Student: The target is hydrogenase 3 maturation peptidase HycL from Seleniivibrio: MSDTIREILPSAKGLTLYVGLGNSLRGDDFAGSYIVTLIEGRDRIEKFDAGEKPENAYDKALEVKPVKAVFFDAADMGLPAGTVQIVYEDTLSIKAMSTHKVPLPLITKLIREETGAEIVICGIQPASVDFMKKMDESVKESCETLAKIINNSR

The starting minibinder is: MSEKNKKRLEEWKKIAEEEKALAEKNGVELTYDNDEPNVLTVRLKKPDGSEVSVALRVDGNPLSPKAVRVIIRIAIYMLAGRIN

Co-folded model of the target and the binder:
């Protein structure tokens, strides 16, 4: 999707922080972390693997003070596996708040409030997040394509 | 309450105490208590009487200290009308 490509490109105005969320032991839940392993850091691009703890991305954002932060996370959107879509904070339910995990949309709102950064949430549709399963090939291909787009941007 | 949970509770109380500065800056009064065993309740109140409480469990699969701080900050900003 061309709008997705434009949304994930580095900012021309300053530093872009790319944040991945995921768990390498849980199949397609690794997708966001996998993308950031493939992104090549350079002038105006920082990357950070937050793993399963999105609150660590908040600390990273305060440290580097990006003008744009792009988050990659597996999201069940009811679509075919490997589908990539921009997810908007306003469409995410705050009812997803858990006593065991801070929902990503609240983290991104906090980052925006404290840094003024442009926020992009890029969801990747998983096939499975079962323990010890390999990442689905369509999901893996999507992750590699996203990273290639970012790495080839100048 | 186990010694592990007592230690965690004290760490979380320290975090809540530290966040009082941000609460004050935003016109919010922050208090906390452990009236319910294994629960730190953080209470936020504005002068107009609006308030919110956050119940944080120290047992089971508890939040990290960073997550506790972030949740408290989010709650402060939400009550202050800076986050929706």
């Amino acid at each position: 999707m061309s709008d997705t490509i434009r949304e994930i490109l580095p900012s021309a105005k300053g530093l872009t922080l790319y944040v991945g969320l995921g768990n390498s032991l849980r199949g397609d839940d690794f997708a966001g972390s996998y993308i950031v392993t493939l992104i090549e850091g350079r002038d105006r691009i920082e990357k950070f693997d937050a793993g399963e703890k999105p609150e660590n991305a908040y600390d990273k954002a305060l440290e580097v003070k990006p003008v744009k932060a792009v988050f990659f996370d597996a999201a069940d959107m009811g679509l075919p596996a490997g589908t990539v879509q921009i997810v908007y904070e306003d469409t995410l339910s705050i009812k997803a708040m858990s006593t065991h995990k801070v929902p990503l949309p609240l983290i991104t709102k906090l980052i925006r409030e404290e840094t003024g950064a442009e926020i992009v949430i890029c969801g990747i549709q998983p096939a499975s997040v079962d323990f010890m399963k390999k990442m689905d090939e369509s999901v893996k291909e999507s992750c590699e394509t996203l990273a290639k787009i970012i790495n080839n941007s100048r | 309450m186990s010694e592990k949970n007592k230690k965690r509770l004290e760490e979380w109380k320290k975090i809540a105490e530290e966040e009082k500065a941000l609460a004050e800056k935003n016109g919010v009064e922050l208090t906390y208590d452990n009236d319910e065993p294994n629960v730190l309740t953080v209470r936020l109140k504005k002068p107009d009487g609006s308030e919110v409480s956050v119940a944080l469990r120290v047992d089971g699969n508890p939040l990290s200290p960073k997550a506790v701080r972030v949740i408290i900050r989010i709650a402060i900003y939400m009550l202050a009308g800076r986050i929706n």

Tutor: Every structure and outcome here is a computed prediction, not a measurement.

Student: What does Arg73His + Ile74Asp do to the binder?

Tutor: Predicted affinity falls sharply, and no reliable binding mode emerges. In the binder's second helix, Arg73 hydrogen-bonds to target Tyr58, while Ile74 rests against target Leu106 and Leu110. Burying a charge beside those leucines is probably costly, though either mutation could contribute.

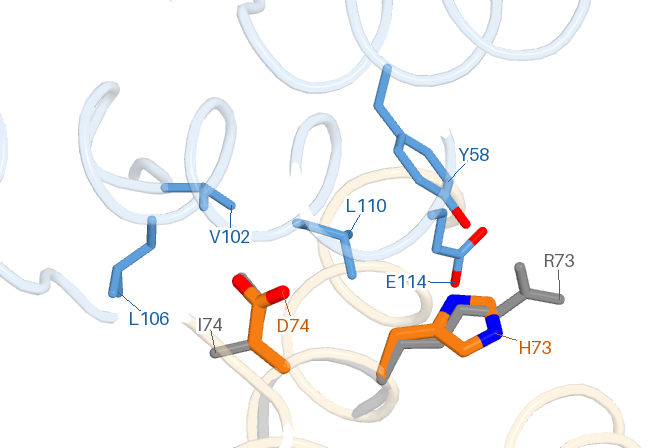
Arg73His + Ile74Asp overlaid on the earlier pose near Tyr58, Leu106 and Leu110, with old side chains gray, new ones orange and target residues blue. Dashes in these pictures mark polar contacts in a single prediction; only those that persist from model to model count as bonds in the text.

Student: And Val70Glu + Ile83Gln?

Tutor: The predicted effect is strongly negative, with no dependable pose. Val70 nestles against target Tyr58, Ile107 and Leu110, and loop residue Ile83 against target Lys109, Leu110 and Glu113. Polar replacements plausibly suit this largely hydrophobic packing poorly.

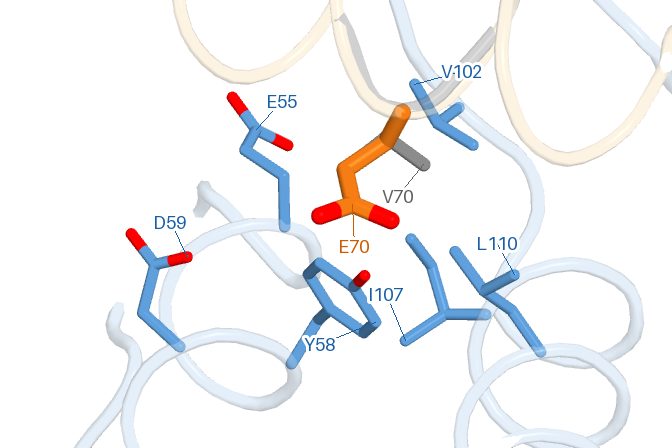
Val70Glu superimposed on the earlier pose near target Tyr58, Ile107 and Leu110.

Student: How about Leu63Phe + Lys66Gly + Tyr77Phe?

Tutor: Predicted affinity rises, making this the working design. Leu63 met only His100 in a target loop, whereas Phe63 also covers Thr99 and Lys101. Gly66 gives up a salt bridge to target Asp59 and a hydrogen bond to Asn56. Phe77 stays against target Leu110, Glu113 and Glu114, but loses the hydrogen bond to Glu114. Broader loop coverage may outweigh those losses.

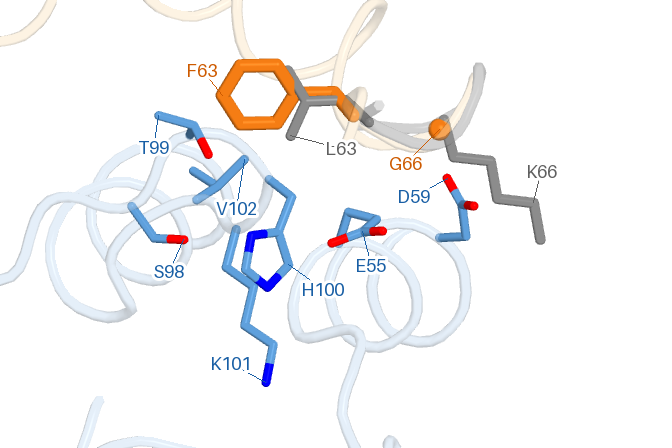
Leu63Phe and Lys66Gly with target Glu55, Asp59, Thr99, His100 and Lys101.

Student: What happens with Ile71Leu + Phe77Leu?

Tutor: Here the predicted effect is negative. Leu71 keeps target Val102 and adds Met97, but Leu77 only grazes target Leu110, Glu113 and Glu114, where the ring lay snugly. Lost reach at 77 may be the cost.

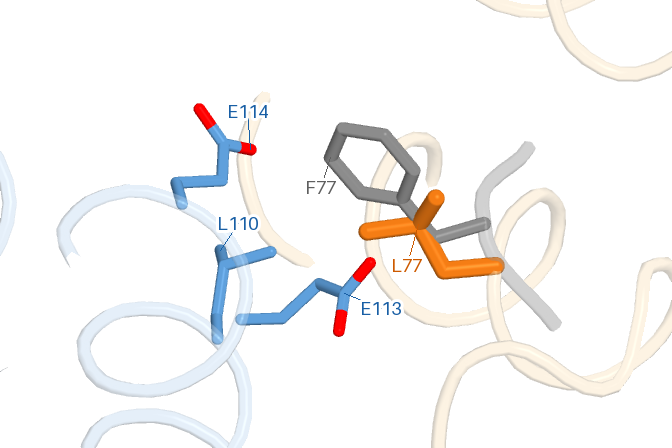
Phe77Leu beside target Leu110, Glu113 and Glu114.

Student: What about Ala67Leu + Arg73Gln?

Tutor: Predicted affinity falls steeply, and the binder's placement becomes uncertain. Ala67 sits against target Glu55, where leucine may be too bulky. In the working design, Arg73 lies along target Tyr58 and Leu110, hydrogen-bonds to Tyr58 and forms a salt bridge with Glu114, which neutral glutamine cannot do.

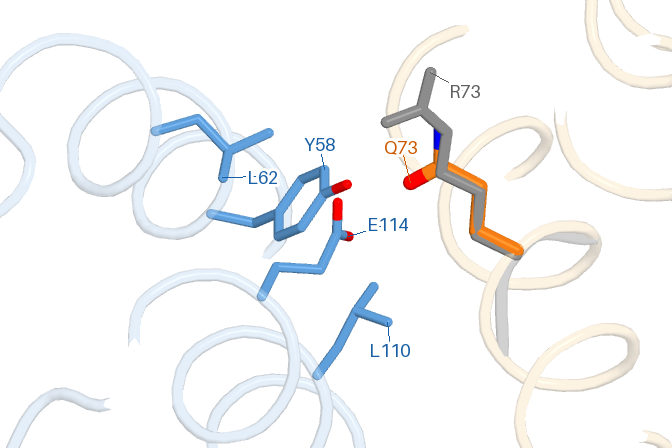
Arg73Gln overlaid on the earlier pose near target Tyr58, Leu110 and Glu114.

Student: And Ala67Val + Ile71Val?

Tutor: That has a negative predicted effect. Val67 still meets target Glu55, but the shorter Val71 scarcely reaches Val102. Binder Ser64 also loses its hydrogen bond to Glu55, and Phe63 its contact with target Lys101. Added bulk at 67 and a gap at 71 may unsettle the fit.

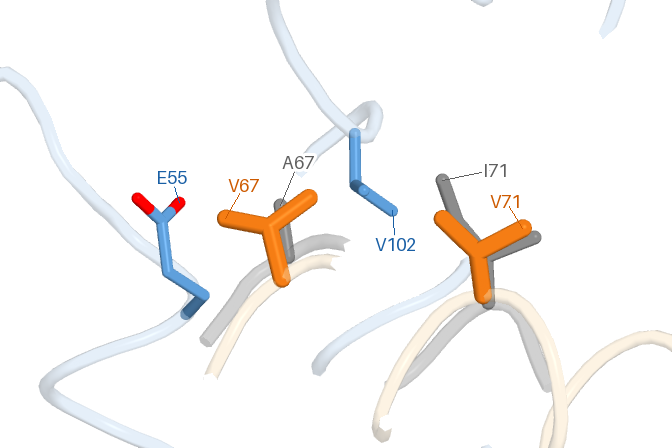
Ala67Val and Ile71Val with target Glu55 and Val102.

Student: How does Val70Phe + Arg73Ile fare?

Tutor: There is a large fall in predicted affinity, without a trustworthy pose. A ring may crowd Val70's space by target Tyr58, Ile107 and Leu110, and isoleucine can reproduce neither Arg73's hydrogen bond nor its salt bridge.

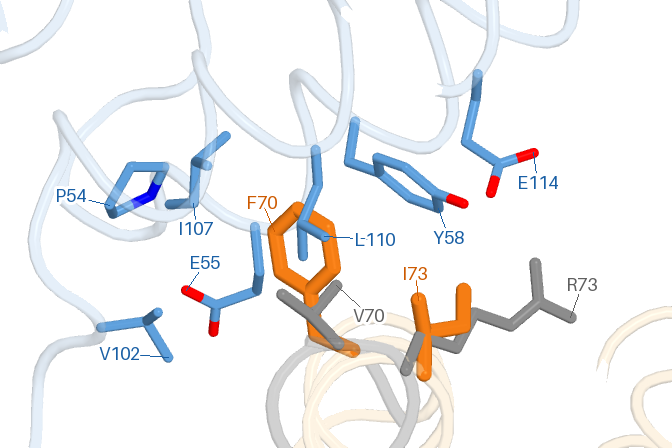
Val70Phe and Arg73Ile near target Tyr58, Ile107, Leu110 and Glu114.

Student: What of Leu22Phe + Phe77Lys?

Tutor: The predicted effect is positive, and both mutations enter the working design. Leu22, in the first helix, had no lasting target contact, but Phe22 reaches target Glu114. Lys77 lies along Glu113 and Glu114 and forms a salt bridge with Glu113, suiting this acidic patch. These gains apparently offset the loss of binder Asn61's hydrogen bond to His100, Val70's contact with Leu110 and Arg73's bridge to Glu114.

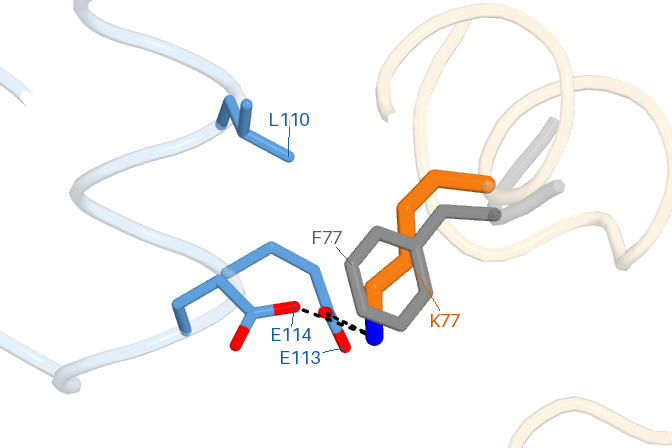
Phe77Lys with target Leu110, Glu113 and Glu114.

Student: And Arg82His + Asn84Lys, in the binder's tail?

Tutor: Predicted affinity falls a long way. His82 still touches target Glu113 but lacks arginine's salt bridge, and Lys84 loses the backbone hydrogen bond to target Lys109, perhaps through charge repulsion. Binder Asn61 regains its bond to His100, but the tail's anchors seem to matter more.

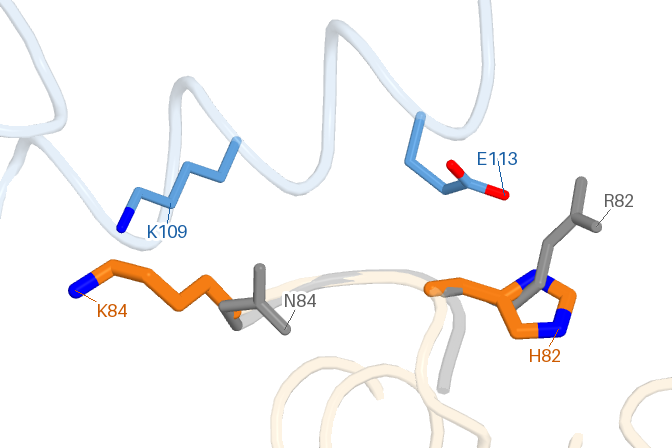
Arg82His and Asn84Lys with target Lys109 and Glu113.

Student: What does Phe22Pro + Asn61Phe do?

Tutor: Its predicted effect is negative. Pro22 loses target Glu114 and may distort the binder's first helix. Phe61 leans on target His100 as asparagine did, gaining no new partner.

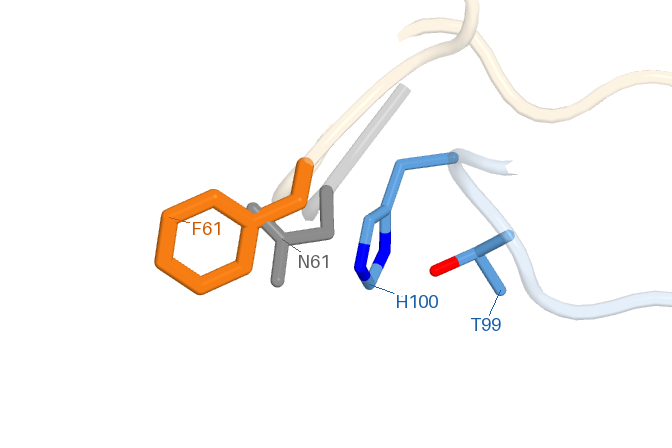
Asn61Phe beside target Thr99 and His100.

Student: How about Phe22Tyr + Arg69Lys?

Tutor: Predicted affinity rises, so this becomes the working design. Tyr22 keeps the ring against target Glu114 and adds a hydrogen bond to it. Lys69 forms a salt bridge with target Asp59, whereas Arg69 had no stable partner. Either could explain the gain, which comes despite Val70 losing target Ile107.

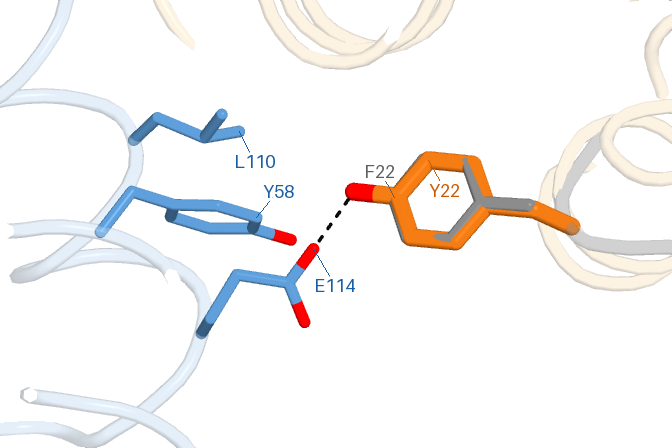
Phe22Tyr with target Tyr58, Leu110 and Glu114.

Student: And Tyr22Phe + Arg73His?

Tutor: The predicted effect is severely negative, and no convincing pose forms. Phe22 lacks the hydroxyl that bonded to target Glu114, but an earlier working design tolerated it. Suspicion therefore falls more on replacing Arg73, which lay along target Tyr58 and Leu110.

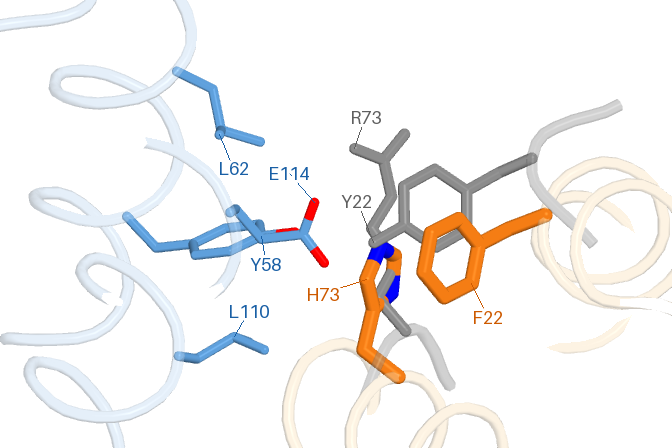
Tyr22Phe and Arg73His near target Tyr58, Leu110 and Glu114.

Student: What happens with Asn61Asp + Lys77Asp + Arg82Gln?

Tutor: Predicted affinity falls drastically, leaving the pose unresolved. Lys77 and Arg82 both formed salt bridges with target Glu113. Neither replacement can, and Asp77 probably repels it. Asn61 hydrogen-bonds to target His100 in the working design, but the share due to Asp61 is unclear.

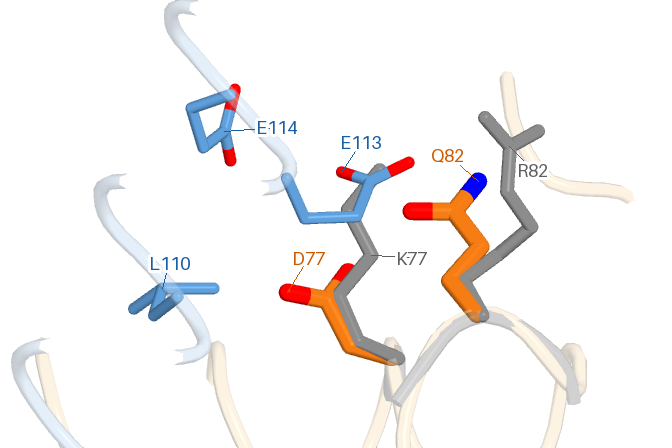
Lys77Asp and Arg82Gln superimposed on the earlier pose near target Glu113 and Glu114.

Student: What about Asn5Asp + Gly66Gln + Arg73His?

Tutor: The predicted effect is heavily negative, and the contacts don't explain it. Position 5 stays off the target, Gln66 merely brushes target Glu55, Asn56 and Asp59, and His73 retains arginine's contacts with Tyr58 and Leu110. Binder Lys77 even gains a bridge to Glu114. Losing positive charge opposite an acidic surface is one possible cause.

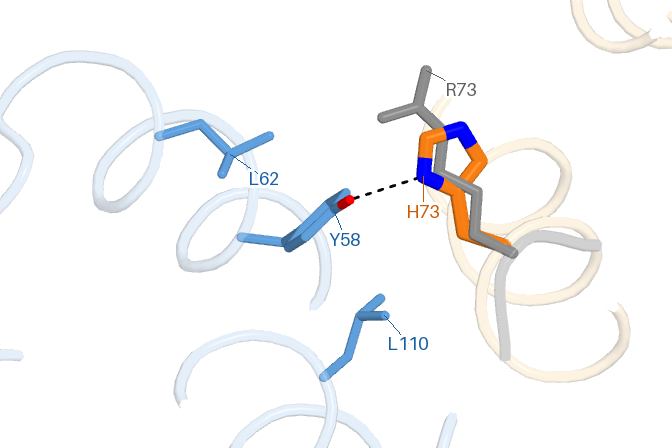
Arg73His with target Tyr58, Leu62 and Leu110.

Student: And Phe63Met + Ile83Leu?

Tutor: Predicted affinity falls. Met63 keeps target His100 but loses Thr99 and Lys101, suggesting that a broad ring covers this loop better. Leu83 stays on target Lys109 while trading Glu113 for Leu110, which may also matter.

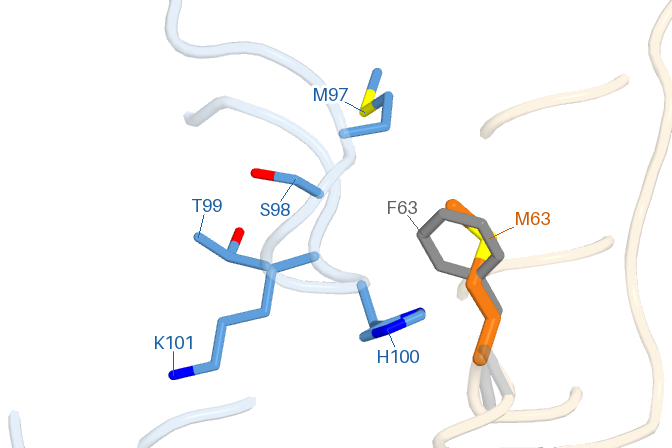
Phe63Met beside target Thr99, His100 and Lys101.

Student: How does Gly66Arg + Val70Met + Ile83Tyr fare?

Tutor: Its predicted effect is strongly negative, with no credible placement. Gly66 hardly meets target Glu55, Val70 fits against Glu55 and Tyr58, and Ile83 against Lys109 and Glu113. Every replacement is larger, so crowding is plausible, although the starting design accommodated lysine at 66.

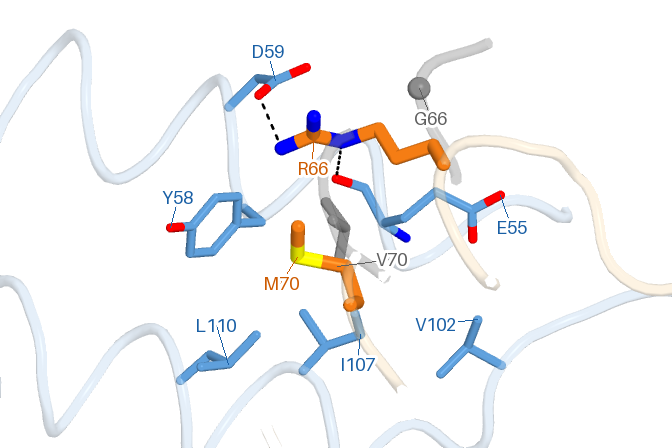
Gly66Arg and Val70Met overlaid on the earlier pose near target Glu55, Tyr58 and Asp59.

Student: Which design comes out best overall?

Tutor: The working design, carrying Leu22Tyr + Leu63Phe + Lys66Gly + Arg69Lys + Tyr77Lys. Its predicted affinity is far above the start's, and its interface is modelled with confidence.

Its sequence is: MSEKNKKRLEEWKKIAEEEKAYAEKNGVELTYDNDEPNVLTVRLKKPDGSEVSVALRVDGNPFSPGAVKVIIRIAIKMLAGRIN

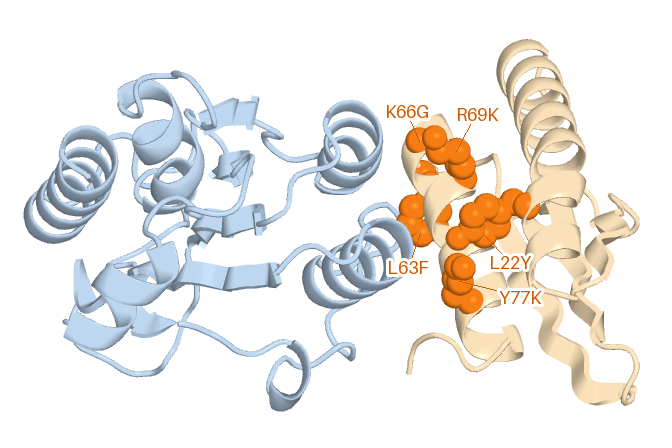
The final complex, with the target pale blue, the binder pale orange and side chains that differ from the start as orange spheres.

Student: So what does this target want from a binder?

Tutor: The predictions favor a close-fitting helix flanked by positive charges, though mutations always came in groups, so individual preferences are inferences. At the center, binder Val70, Ile71 and Ile74 supply branched hydrophobic side chains for target Tyr58, Val102, Leu106 and Leu110. Small Ala67 and hydrogen-bonding Ser64 suit target Glu55, and Arg73 bonds to Tyr58.

Around them, binder Lys69 pairs with target Asp59, Lys77 and Arg82 pair with Glu113, and Tyr22 offers Glu114 a ring and a hydroxyl. Binder Phe63 and Asn61 cover the target's His100 loop, while Ile83 and the backbone of Asn84 hold the tail against target Lys109.

The predictions argue against acidic residues at binder positions 70, 74 and 77, extra bulk at 67 and 70, a shorter side chain at 71, proline at 22, and giving up the ring at 63 or the arginines at 73 and 82.